Target, a CBS domain-containing protein from a Candidatus Woesearchaeota archaeon (possibly one domain of it): MPFNDRMHVWPASGVPRMKTGISVSEAMTKHPITVPPGTNLQTCAQVMLDHHVGSLLVKDGPGVVGIITEQDIVRKAVIKDMVASKTDVDDIMAMDLKVVSPKQDVADAIKLMRDQNIRHLPVVDERGQFTGLITAKDILRIQPELFKLLAEKIEKRK

Starting nanobody (VHH): EVQLVESGGGLVQPGGSLRLSCAASGFTISKYIMAWFRQAPGKEREGVSGIFLILGSTYYADSVKGRFTISSDNAKNTVYLQMNSLRPEDTAVYYCARPRGIVDDVDSPESYDYWGKGTLVTVSS

The predicted pose of the binder on its target:
């Protein structure tokens, strides 16, 4: 996967943020896959498999209340020997959601993903309404060179 | 425990002003949309105004634009509604509300899970 040299000009700490010219709304998935609260982890895993996704939004009627990822299932349930068919998604899902605006540049989403060590961000408009989900996969699809910026956190810490 | 406590309601003449307060506890207001709703006798609960501190934005129902101002004091974990140029049709019980999470429709009462008990505003001669 080629990386563009423009990504190597990503500023060091304390310099202005990079701008890609691509908005979050242009890159995002408008209709991400959801499950309701109370869905067990076995069903969550099946839904992920069937839809070829690594994460699900947990949606309680009109509201997104959490996110569950394949990593969460491994790190929070499998490692604790929990029974997947008897463990509700509510018990392990992430509820302190970080969000971005559809009008923000994708670089802002990349920075937040790096800083928080996450790959999925709900997108909310200026009124706080859910409009979509932006993921590391979405970034890779649009411009693979931007994905290198998501990875650079580890290299710079060395 | 999430709690929302409204205050500042009362009786006021047309053209007058009131400031409503919503003291929040059990969560940080800067992480959620905070909204004011109102319900007049015999009518459905309707959205009045909201504040979304993550993006630093506010919104207002058309019927109150230019007259009402929503604000917050993050140190006090409190949301305010300054109501100016009050009219008899503003008479209602005013509620502060917060959703459980991110919602599709901020104007719908069904999007909100936590409600205060309300404070009565009466605009009358």
């Amino acid at each position: 996967m080629p990386f563009n040299d423009r990504m190597h000009v990503w500023p060091a700490s304390g310099v202005p943020r990079m701008k890609t010219g691509i908005s979050v709304s242009e890159a995002m998935t408008k209709h991400p896959i959801t499950v309701p609260p109370g869905t067990n982890l076995q069903t969550c895993a099946q839904v992920m498999l069937d839809h070829h996704v690594g994460s699900l939004l947990v949606k309680d009627g009109p509201g997104v209340v959490g996110i569950i990822t394949e990593q969460d299932i491994v790190r929070k349930a499998v490692i604790k020997d929990m029974v997947a068919s008897k463990t509700d998604v509510d018990d392990i899902m992430a509820m302190d959601l970080k969000v971005v605006s559809p009008k923000q540049d994708v670089a802002d989403a990349i920075k937040l993903m790096r800083d928080q060590n996450i790959r999925h961000l709900p997108v909310v408009d200026e009124r706080g309404q859910f409009t979509g989900l932006i993921t590391a996969k979405d970034i890779l699809r649009i411009q693979p060179e931007l994905f290198k910026l998501l990875a650079e956190k580890i290299e710079k810490r060395k | 425990e999430v709690q929302l406590v409204e205050s500042g309601g009362g009786l006021v003449q047309p053209g007058g002003s009131l400031r409503l307060s919503c003291a929040a506890s059990g969560f940080t207001i800067s992480k959620y949309i905070m909204a004011w709703f109102r319900q007049a006798p015999g009518k459905e609960r309707e959205g009045v105004s909201g504040i979304f501190l993550i993006l630093g934005s506010t919104y207002y129902a058309d019927s109150v634009k230019g007259r009402f101002t929503i604000s917050s004091d993050n140190a006090k974990n409190t949301v305010y509604l300054q109501m100016n140029s009050l009219r008899p049709e503003d008479t209602a019980v005013y509620y502060c509300a917060r959703p459980r999470g991110i919602v599709d429709d901020v104007d719908s009462p069904e999007s909100y899970d936590y409600w205060g008990k309300g404070t009565l505003v009466t605009v009358s001669s």

The site combined a hydrophobic patch, including target L97, V99, P122, V124 and F130, with charged edges at target K59 and D60 and along the D125 to Q129 loop. In the starting binder, CDR3 laid I102 on the patch and paired its backbone with the target's, while CDR2 met the loop. Numbering is sequential along each chain and follows no antibody scheme. All structures and outcomes here were predicted by computer, and none was measured in the lab. Each variant was compared with the parent sequence, meaning the best design up to that point.

G101->D/D107->P, both in CDR3, ranked lower and was dropped. Binder G101 had sat lightly against target V64 and V65, and D107 had formed a salt bridge with target R127. The variant could not be placed on the target with confidence. A carboxylate beside valines, a missing charge pair or a loop constrained by proline could each have been responsible.

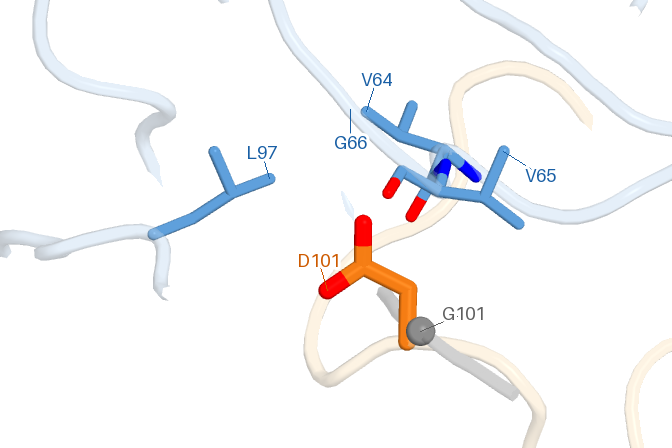
G101->D laid onto the earlier pose near target V64, V65 and L97, with the old side chain gray, the new one orange and target residues blue. Dashes in these pictures mark polar contacts in a single prediction; some don't hold up in repeat predictions, and the text doesn't count them.

D104->E/D105->I, also in CDR3, came out ahead in the prediction and became the parent sequence. E104 kept the aspartate's salt bridge to target K59 and its packing and backbone hydrogen bond with P62, and added packing on target K59 and F130. Binder position 105 only grazed target Q129 before and after. Glutamate's longer reach is a plausible explanation, although the mutations came together and CDR2 also rearranged its hydrogen bonds.

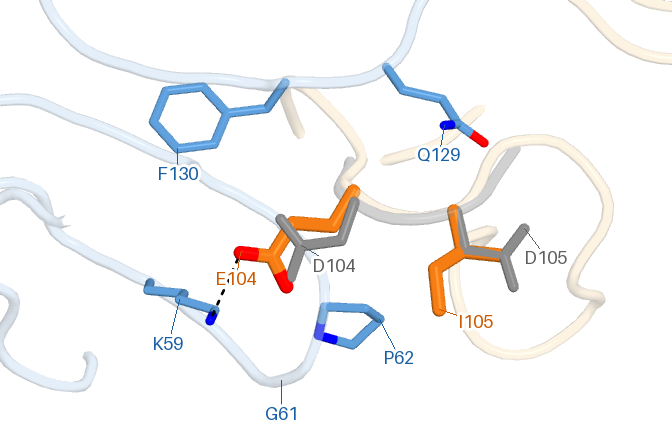
D104->E/D105->I with target K59, P62, Q129 and F130.

L55->F/I105->D ranked higher, and both mutations were carried forward, restoring the original D105. In CDR2, L55 had rested on target V99, V100 and V124, and the phenyl ring extended that coverage to S101 and D125. Position 105 stayed at the fringe, while binder K31 gained a salt bridge to target D96. The broader ring probably suited this surface, though its effect was not isolated.

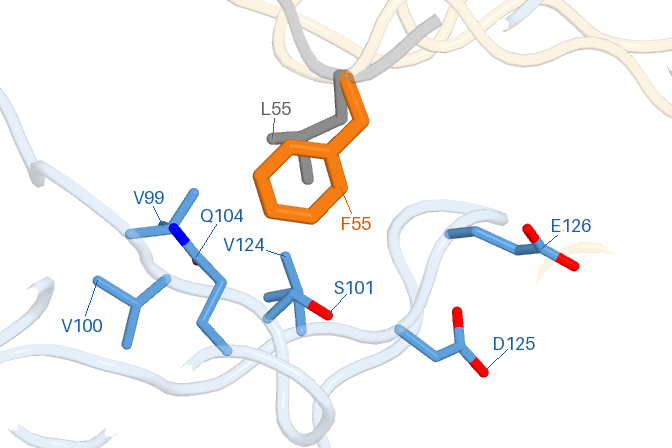
L55->F, with the old binder laid onto the new pose, beside target V99, V100, S101, V124 and D125.

With T58->I/D107->E, the nanobody was expected to be a weaker binder, so the parent sequence stayed. CDR2 position 58 went from no consistent contact to brushing target E126, and E107 preserved the salt bridge to target R127. However, binder F52 and Y59 both lost their packing on that arginine, and F55 lost target D125. The longer acid may have held the arginine differently, or isoleucine may have disturbed CDR2.

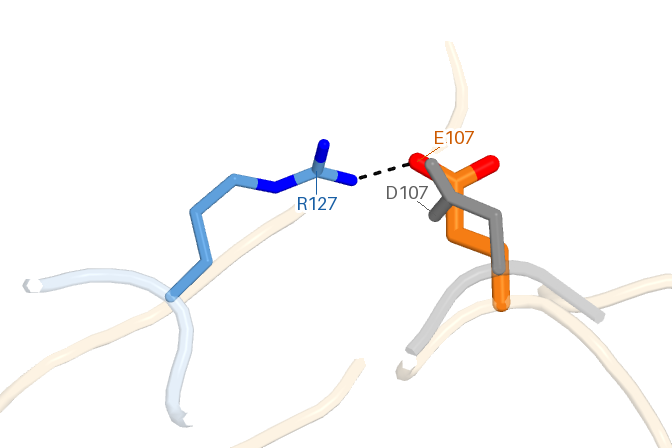
D107->E beside target R127.

G101->R came out behind in the prediction and was discarded. Where glycine had skimmed target V64 and V65, arginine reached target M95, packing against it and hydrogen bonding to its backbone. Meanwhile, the bridge from binder K31 to target D96 disappeared. Both variants that replaced this glycine fared worse, which suggests that CDR3 benefits from its small size or flexibility.

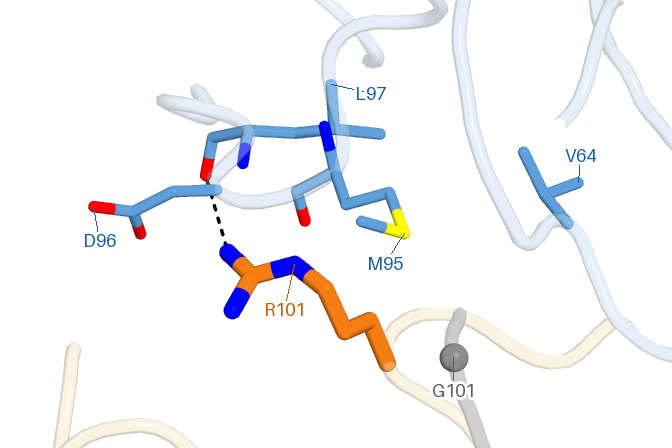
G101->R with target V64, M95, D96 and L97.

I33->V, in CDR1, ranked higher and entered the parent sequence. Isoleucine had made only glancing contact with target R127, whereas valine settled against target G128. Glycine leaves its backbone exposed, so trimming a methyl group may have allowed a closer fit there. The gain came despite the loss of the backbone hydrogen bond between binder E104 and target P62.

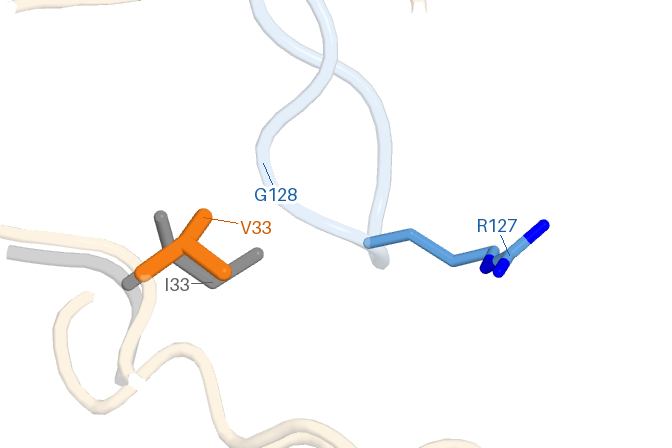
I33->V next to target R127 and G128.

The CDR3 pair V103->D/S111->R ranked far lower and was not kept. V103 had made a backbone hydrogen bond with target F130, while S111 had scarcely reached target P62. No reliable arrangement of the complex emerged, so the cause is uncertain. One possibility is that burying a charge beside the paired backbones cost too much, though the arginine may also have contributed.

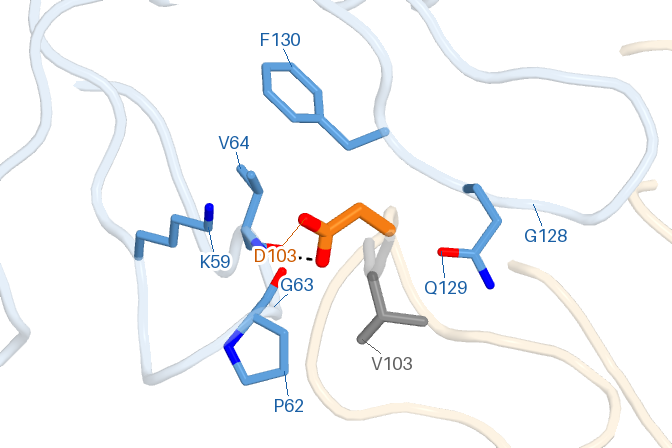
V103->D among target K59, P62, V64, Q129 and F130.

F52->N, in CDR2, came out about level in the prediction, and the parent sequence retained F52. The ring had packed against target V124, R127 and G128. Asparagine kept the last two and hydrogen bonded to the backbone of target D125 and E126. Polar bonds apparently made up for lost hydrophobic contact at this boundary between patch and loop.

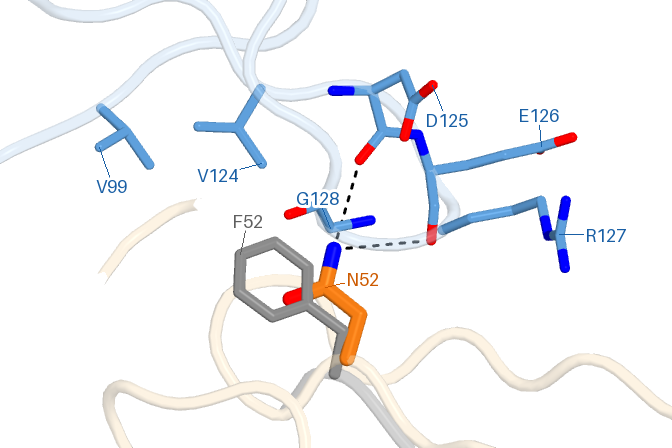
F52->N with target V124, D125, E126, R127 and G128.

Y59->R left the ranking essentially unchanged and was not adopted. This CDR2 tyrosine had lain against target R127, and its replacement put two positive charges close together. The contacts do not explain why that was tolerated.

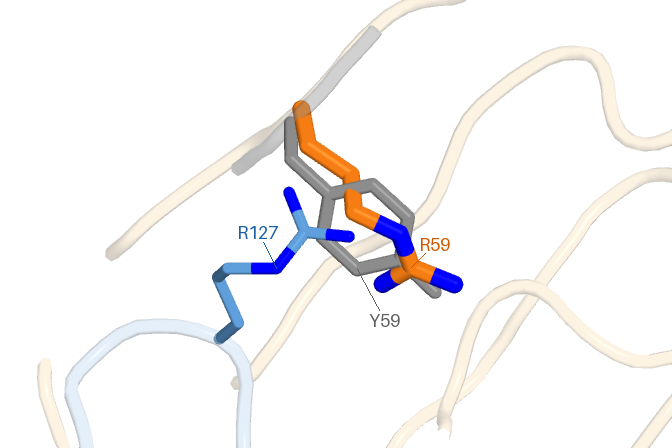
Y59->R beside target R127.

I102->L gave a variant expected to bind more weakly, so isoleucine stayed. Leucine preserved the backbone hydrogen bond to target V64 and the packing on L97, P122, V124 and F130, and even added target V99. Contacts alone therefore do not account for the result. The beta-branched isoleucine may fit the patch better or favor the extended backbone needed for pairing.

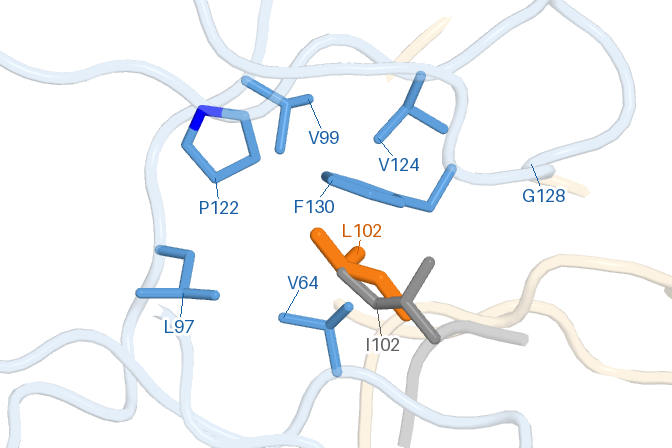
I102->L with target V64, L97, V99, P122, V124 and F130.

V33->E/S57->T fell behind the parent sequence in the prediction. E33 gave up valine's packing on target G128 and only brushed the loop, forming no salt bridge with nearby target R127. In CDR2, T57 reproduced serine's packing and hydrogen bond to the backbone of target E126. Binder K31 also lost its bridge to target D96. Position 33 looks the likelier cause, but threonine was not tested alone.

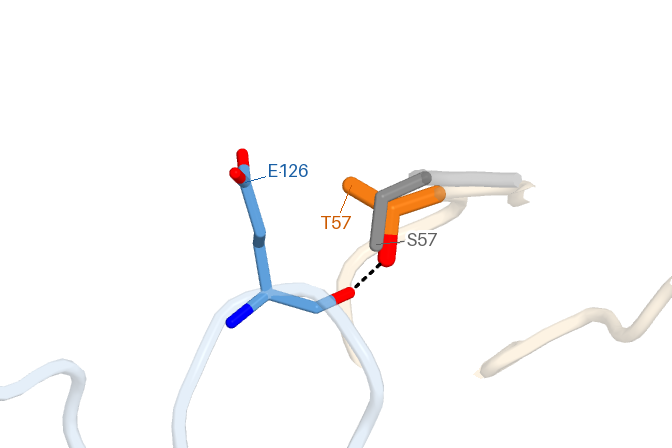
S57->T beside target E126.

S57->R/E110->T ranked lower and was set aside. R57 still lay against target E126 but exchanged serine's hydrogen bond to its backbone for a salt bridge. CDR3 position 110 remained marginal, near target P62. An exposed bridge from a flexible side chain may be worth less than a short hydrogen bond, although removing binder E110 could also have affected CDR3.

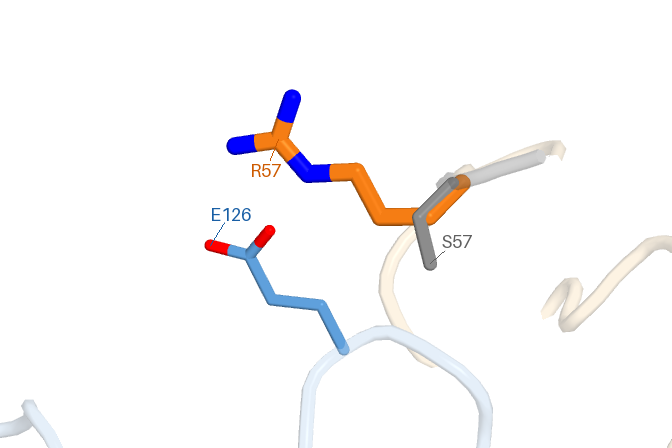
S57->R next to target E126.

F55->H was expected to make a weaker binder, and phenylalanine was retained. Histidine kept contact with target S101, touched E126 and hydrogen bonded to the V124 backbone, but lost the packing on target V100, V124 and D125. Binder I102 also came away from target P122. This single mutation suggests that hydrophobic coverage mattered more here than an added polar bond.

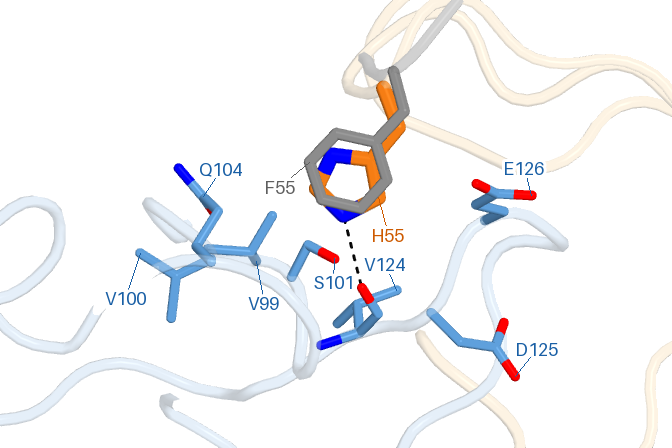
F55->H with target V100, S101, V124, D125 and E126.

F55->L/D105->E came out far behind in the prediction and was dropped. Leucine held on to target S101 and V124 but not V100 or D125, and binder F52 lost its packing on target R127. E105, like the aspartate, hardly met target Q129. The direction fits a preference for phenylalanine at 55, though these contacts do not fully explain the size of the drop, and E105 may share the blame.

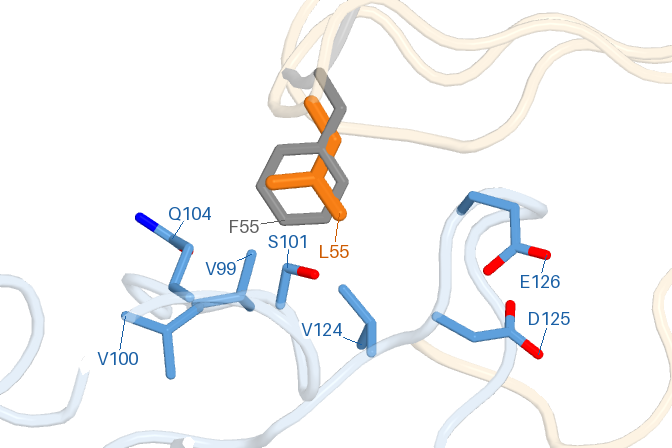
F55->L with target V99, V100, S101, V124 and D125.

V33->L/D107->S ranked lower than the parent sequence. Leucine lost the packing on target G128 and merely skimmed R127, while serine gave up the salt bridge to that arginine and found no lasting partner. Either loss could explain the outcome, and new backbone hydrogen bonds from binder E104 to target P62 and Q129 evidently did not compensate.

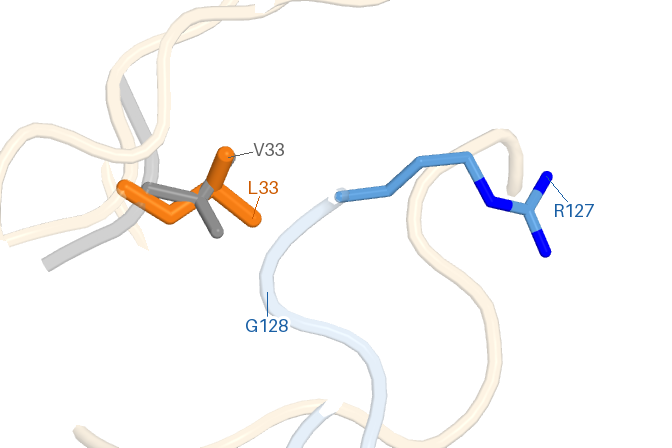
V33->L near target R127 and G128.

The best design overall carried I33->V/L55->F/D104->E. It ranked far higher than the start, and its interface was predicted with confidence.

Final sequence: EVQLVESGGGLVQPGGSLRLSCAASGFTISKYVMAWFRQAPGKEREGVSGIFLIFGSTYYADSVKGRFTISSDNAKNTVYLQMNSLRPEDTAVYYCARPRGIVEDVDSPESYDYWGKGTLVTVSS

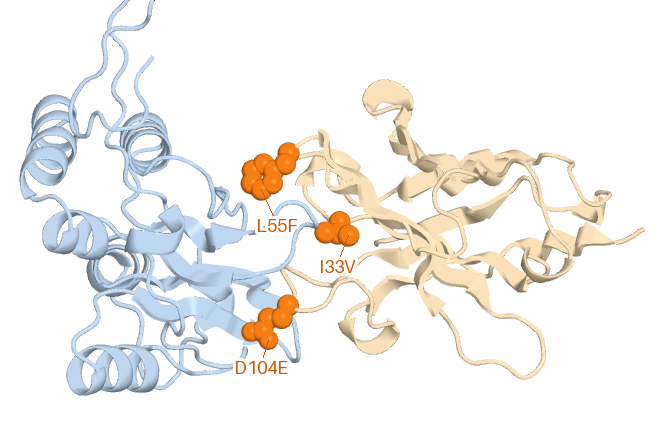
The final complex, with the target pale blue, the binder pale orange and the side chains changed by I33->V/L55->F/D104->E as orange spheres.

Against this target, the predictions favored a CDR3 that paired the backbone of I102 and V103 with target V64 and F130 and put isoleucine on the hydrophobic patch. They also favored a large nonpolar ring at binder 55 and a compact valine at 33, against target G128. Complementary charges surrounded this core, with binder K31, R100, E104 and D107 meeting target D96, D60, K59 and R127, respectively. Binder S57 and V106 helped hold the target loop, while positions 52 and 59 tolerated the polar replacements tried.

The predictions argued against arginine at binder 101, leucine at 102 and histidine at 55. With less certainty, because the mutations came in pairs, they also disfavored an acid at 101 or 103, leucine at 55, longer side chains at 33 or 57, and replacing D107. An added hydrogen bond or salt bridge was no guarantee of a higher rank, particularly when it displaced an existing contact.